# Substitutions in a nanobody against a c-type cytochrome

The target is a c-type cytochrome from Pseudomonadota.

Target sequence: MYRAFILALGMTGLAATAQAGEADVAAGEKAYQQVCRNCHGPKAQGMSAYPKLADKEADYLTERLETYRAGERIGPNSPLMIPFAQELSDEDIVNIVGYITTAFK

Starting nanobody sequence: QVQLVESGGGLVQAGGSLRLSCAASGNLFSKYVMGWYRQTPGSQRELVATIEFEDDEEAGNTNYVDSVKGRFTISGDNAKNTVYLQMSSLKPEDTAVYYCNLLTYRRREGRLYMYWGQGTQVTVSS

Nothing here has been tested at the bench: all structures and effects on binding are a model's predictions. Residues are numbered sequentially along each chain, without an antibody numbering scheme.

## Y105L and L112V

The predicted consequence of Y105L with L112V is greatly weakened binding. In the binder's CDR3, Tyr105 rests against target Phe84 and Glu87. Binder Leu112 packs on target Val35 and Phe84, while its backbone hydrogen-bonds to Gln34 and Asn38.

The smaller replacements keep these partners. Binder Arg107 stops packing on target Glu87, and binder Arg111 gains a hydrogen bond to the backbone of target Gln33. These shifts hardly explain so large a drop, though smaller side chains may fill the site less well. The starting design remains the incumbent, the best design so far.

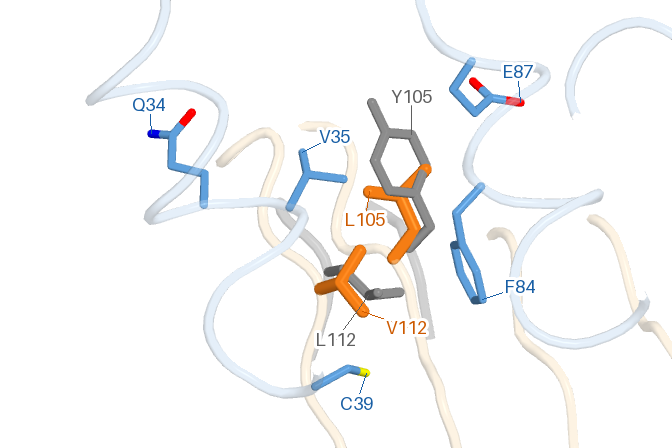
Y105L and L112V near target Val35, Phe84 and Glu87, with old side chains gray, new ones orange and target residues blue. Dashes in these pictures mark polar contacts in a single prediction; some don't hold up in repeat predictions, and the text doesn't count them.

## L112Y and M114L

Compared with the incumbent, L112Y with M114L is predicted to reduce affinity sharply. The variant cannot be placed reliably on the target, so its new contacts are unknown. Tyrosine may be too bulky for Leu112's place against target Val35 and Phe84. Leucine also puts a branched side chain where flexible Met114, in CDR3, lies on target Asn38.

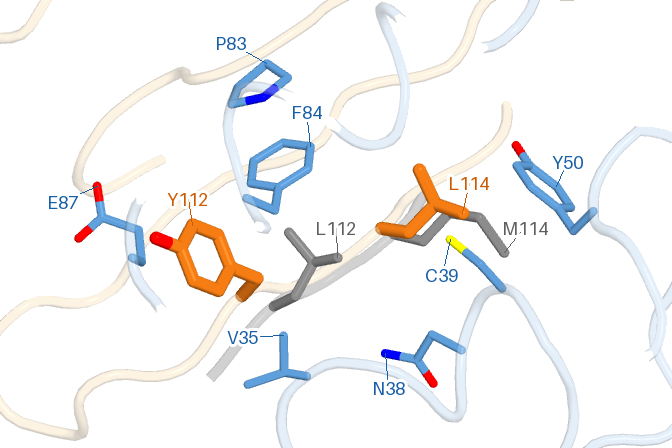
L112Y and M114L, overlaid on the earlier design's pose, near target Val35, Asn38 and Phe84.

## G110S and L112I

For G110S with L112I, the computed call is far worse, and no dependable binding mode emerges. Binder Gly110, in CDR3, only grazes target Gln34 and Val35. Isoleucine matches leucine in size but branches closer to the backbone, which could disturb the hydrogen bonds made at binder position 112.

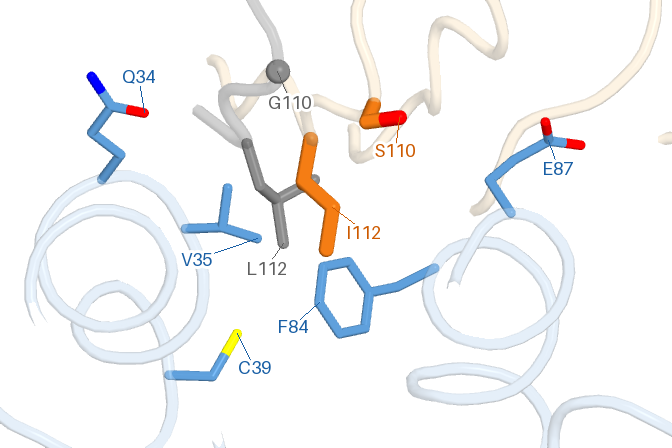
G110S and L112I beside target Gln34, Val35 and Phe84.

## E52D and L103I

For binding to the target, E52D with L103I is predicted to be highly detrimental. Binder Glu52, in CDR2, packs on target Pro83, and binder Leu103, in CDR3, on Phe84. Both substitutions are conservative, yet the model finds no convincing complex. Aspartate's shorter reach or isoleucine's different branching may spoil a close fit.

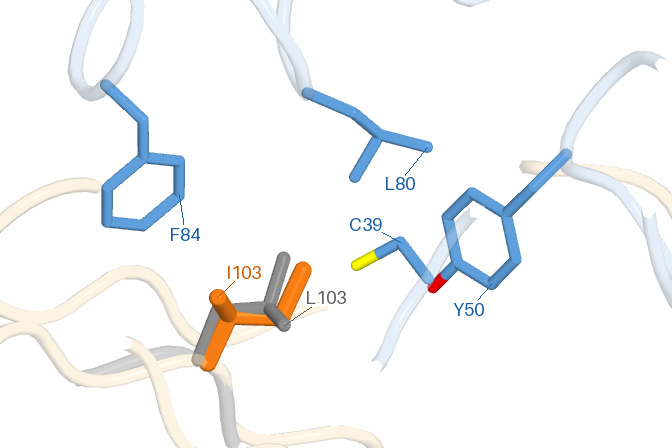
L103I among target Cys39, Tyr50, Leu80 and Phe84.

## R111Y and Y113W

The variant carrying R111Y and Y113W is flagged for a steep fall in predicted affinity. In CDR3, Arg111 lies against target Gln34, while Tyr113 hardly reaches target Asn38. With the orientation now uncertain, one can only suggest that larger rings suit these polar neighbors poorly.

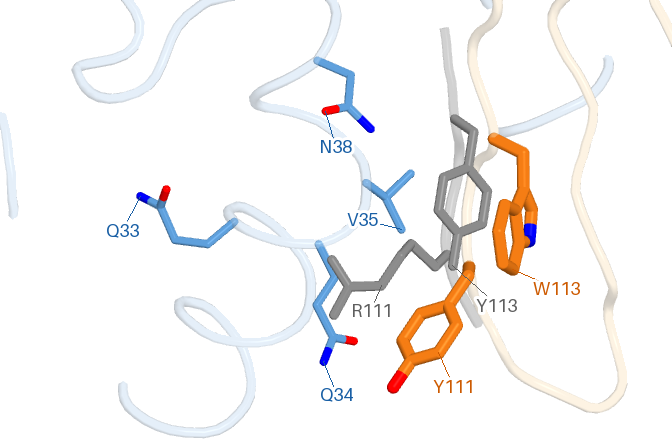
R111Y and Y113W alongside target Gln34, Val35 and Asn38.

## G110A and L112F

If G110A and L112F are engineered into this binder, the target is expected to find it a much looser partner. No reliable pose results. Alanine adds just a methyl group near target Gln34 and Val35. Phenylalanine keeps binder position 112 hydrophobic, but its flat ring may not fit where leucine meets target Val35 and Phe84.

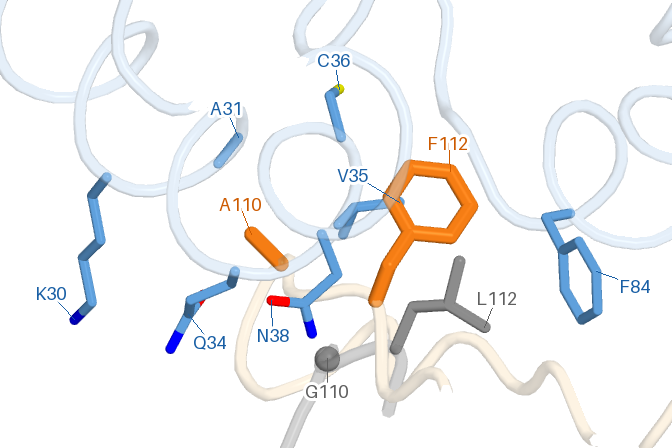
G110A and L112F, superimposed on the earlier design's pose, near target Gln34, Val35 and Phe84.

## E52L and Y105R

The modelled consequence of E52L with Y105R is much weaker binding, without a well-defined complex. Leucine might seem suited to Glu52's place on target Pro83, and arginine could in principle pair with target Glu87. However, arginine gives up the Tyr105 ring that packs on target Phe84, a possible cost.

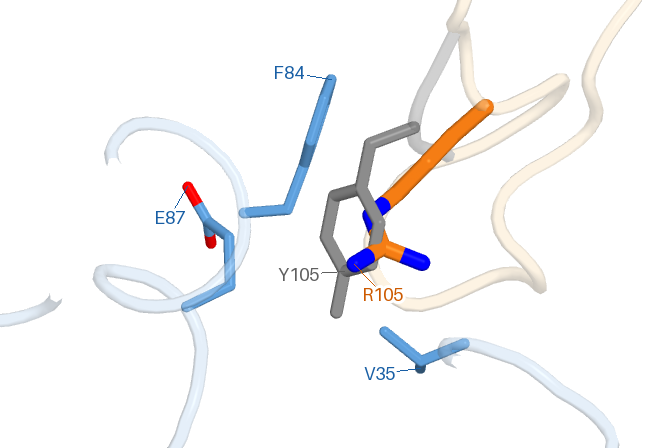
Y105R, set on the earlier design's pose, near target Val35, Phe84 and Glu87.

## G110H and L112S

Relative to the incumbent, G110H with L112S is predicted to lower affinity greatly, leaving the binder's placement unresolved. Small, polar serine probably cannot replace leucine's packing on target Val35 and Phe84. Every variant so far that changes binder Leu112 fares badly, although each carries a second substitution, here a histidine near target Gln34.

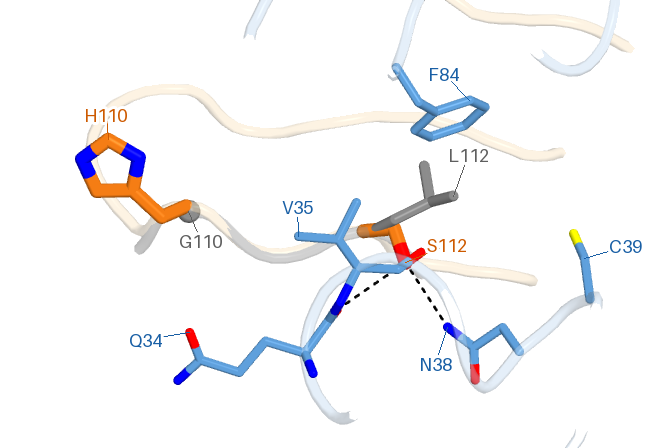
G110H and L112S near target Gln34, Val35 and Phe84.

## Y105F and Y113V

The modelled verdict on Y105F with Y113V is far worse, with no trustworthy pose. Phenylalanine removes only the hydroxyl from the ring lying on target Phe84 and Glu87, and valine replaces a residue that scarcely meets target Asn38. The old contacts do not explain a loss this large.

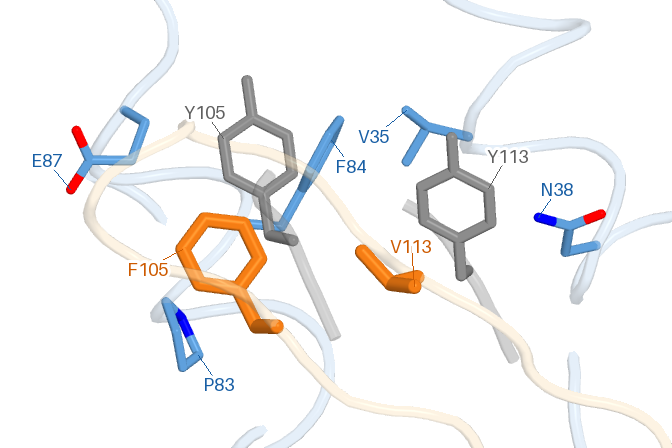
Y105F and Y113V with target Asn38, Phe84 and Glu87.

## K31M and R111H

K31M with R111H is predicted to be very harmful to binding, and the model settles on no clear arrangement. Binder Lys31, in CDR1, packs on target Pro83 and Phe84, hydrogen-bonds to the Pro83 backbone and forms a salt bridge with Glu87. Methionine could mimic the packing but neither polar interaction. Histidine also shortens the side chain that reaches target Gln34.

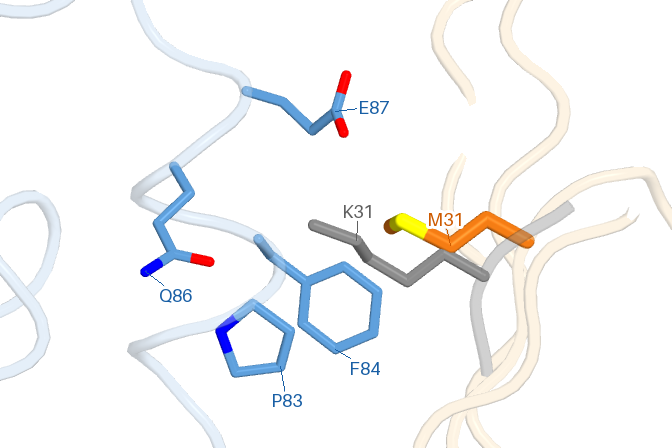
K31M beside target Pro83, Phe84 and Glu87.

## N101F and M114Y

With N101F and M114Y, predicted affinity is flagged as sharply down. Binder Asn101, in CDR3, only brushes target Tyr50, and binder Met114 rests on Asn38. Two new rings may crowd this region, but the pose is too uncertain to show it.

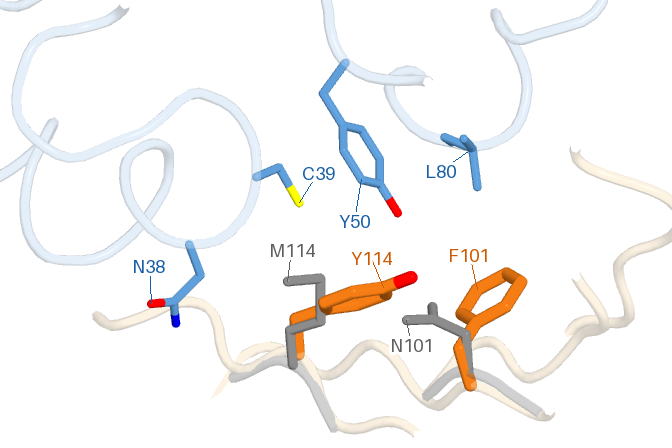
N101F and M114Y, laid over the earlier design's pose, near target Asn38, Cys39 and Tyr50.

## K31Y and Y105R

Given K31Y and Y105R, the binder is expected to hold the target far more loosely, and no credible complex forms in the model. Tyrosine cannot make Lys31's salt bridge to target Glu87, and arginine removes the ring from beside target Phe84. Trading ring and charge between these positions does not appear to preserve their roles.

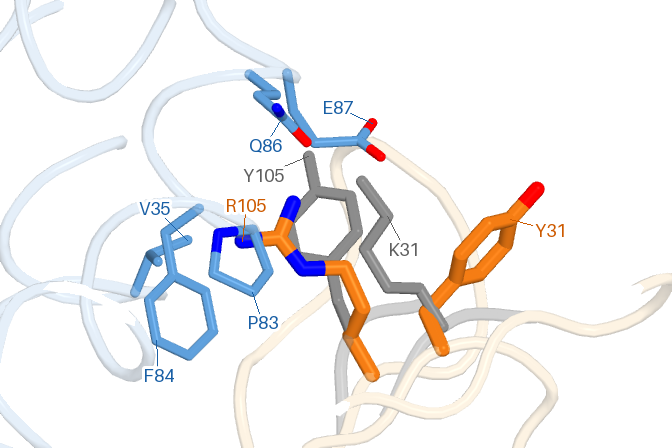
K31Y and Y105R around target Pro83, Phe84 and Glu87.

## G110R and Y113D

The predicted consequence of G110R with Y113D is strengthened binding. Where glycine only skimmed the surface, binder Arg110 reaches target Asp92 and forms a salt bridge. Binder Asp113 hydrogen-bonds to target Asn38, which tyrosine hardly touched. The backbone of binder Glu109 also gains a hydrogen bond to target Gln34, while binder Met114 leaves Asn38.

Two lightly used positions now offer complementary polar groups, which plausibly explains the gain. Glycine is evidently not required at 110, so the earlier losses there may owe more to the accompanying Leu112 substitutions. This variant becomes the incumbent.

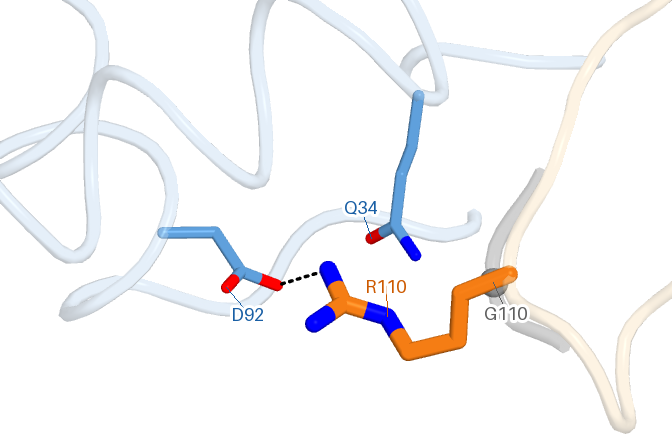
G110R with target Gln34 and Asp92.

## M34V and M114N

Against the new incumbent, M34V with M114N is predicted to enhance affinity. Binder position 34, in CDR1, makes no lasting target contact as either residue. Binder Met114, now lying on target Tyr50, gives way to an asparagine that packs on Asn38 and Cys39 and hydrogen-bonds to the Asn38 backbone. A compact amide may suit this spot better than leucine or tyrosine, though an indirect effect of Val34 cannot be excluded.

Binder Asn101 takes over from Tyr37 in hydrogen-bonding to target Tyr50, and binder Arg45 loses a backbone hydrogen bond to target Ser48. Both substitutions are carried forward.

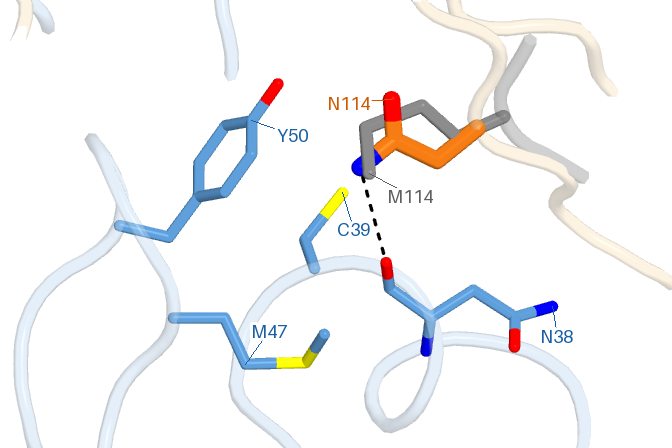
M114N near target Asn38, Cys39 and Tyr50.

## R110S and D113Y

For R110S with D113Y, the computed call is worse. Serine cannot reach target Asp92 and only grazes Gln34 and Val35, while the restored tyrosine loses the hydrogen bond to target Asn38. Binder Arg111 packs on target Gln34 again, apparently without compensating. This supports the value of the Arg110 and Asp113 pair without separating their contributions, and the incumbent keeps both.

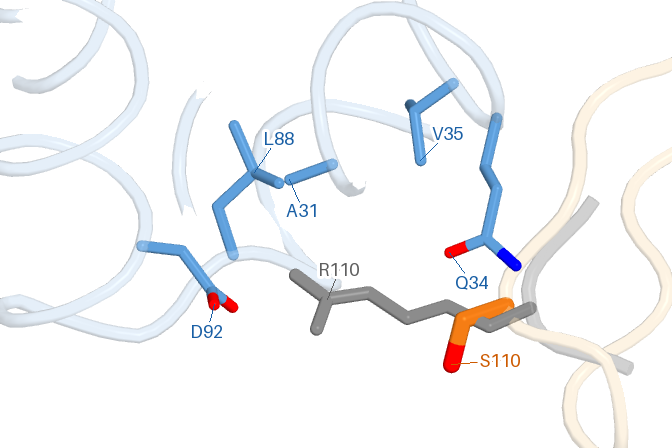
R110S near target Gln34, Val35 and Asp92.

## Y32A and R111K

For binding to the target, Y32A with R111K is predicted to be beneficial. Binder position 32, in CDR1, has no persistent target contact before or after. Lysine keeps the charge at 111 and lightly touches target Gln34 and Asn38, where arginine brushed only Gln34.

The hydrogen bond to target Tyr50 passes from binder Asn101 to Asn114, and binder Asp113 loses its bond to target Asn38. These contacts offer no clear reason for the improvement. The variant takes over as incumbent.

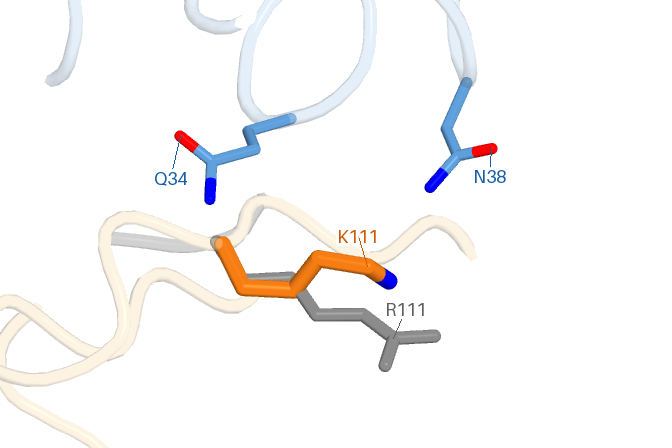
R111K next to target Gln34 and Asn38.

## L103Y and R110E

The pairing of L103Y and R110E is flagged for a large drop in predicted affinity and yields no secure pose. Tyrosine may overfill the space where binder Leu103 packs on target Cys39 and Phe84. Glutamate puts a negative charge where Arg110 paired with target Asp92, probably turning attraction into repulsion. The incumbent stands.

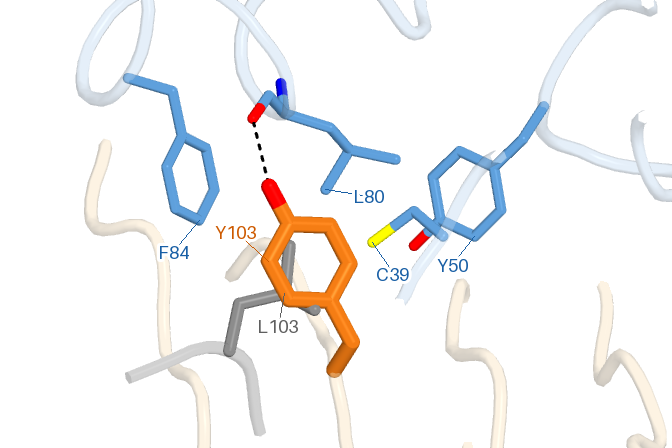
L103Y surrounded by target Cys39, Tyr50, Leu80 and Phe84.

## The final design and what the target wants

The best design carries Y32A, M34V, G110R, R111K, Y113D and M114N. It is predicted to bind far better than the starting nanobody, with a confidently modelled interface.

Final sequence: QVQLVESGGGLVQAGGSLRLSCAASGNLFSKAVVGWYRQTPGSQRELVATIEFEDDEEAGNTNYVDSVKGRFTISGDNAKNTVYLQMSSLKPEDTAVYYCNLLTYRRRERKLDNYWGQGTQVTVSS

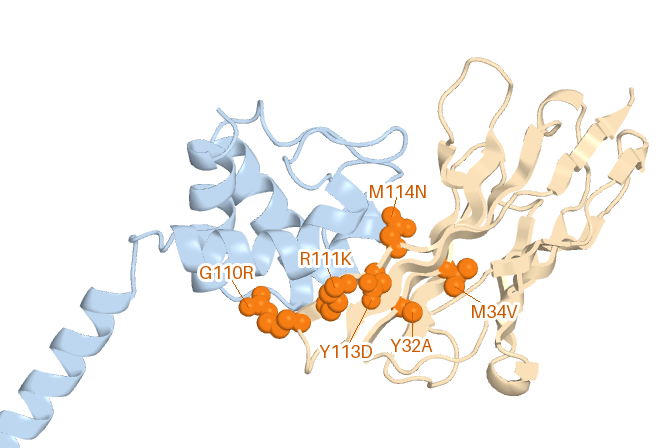
The final complex, with the target pale blue, the binder pale orange and side chains that differ from the start as orange spheres.

The predictions favor preserving the packing around target Phe84. Binder Leu103 and Leu112 supply aliphatic side chains there and Tyr105 an aromatic ring, while Val33 and Glu52 cover neighboring target Pro83. Leu112 also anchors CDR3 through backbone hydrogen bonds to target Gln34 and Asn38. In the framework, binder Leu47 packs on target Asn77 and Leu80, Asn63 hydrogen-bonds to Arg73, and Trp116 rests on Ala49 and Tyr50.

Around this center, the predictions favor long, positive side chains facing the target's acids: binder Lys31 and Arg107 for Glu87, and Arg110 for Asp92. A small amide at binder 114 suits target Asn38, Cys39 and Tyr50. Ala32, Val34, Lys111 and Asp113 belong to improved variants, but their individual roles are unresolved.

The predictions argue against a negative charge facing target Asp92, new bulky rings in CDR3, and changes to binder Lys31, Glu52, Leu103, Tyr105 or Leu112, even conservative ones. Because every substitution is made with a partner, these cautions rest on combinations rather than on any single change.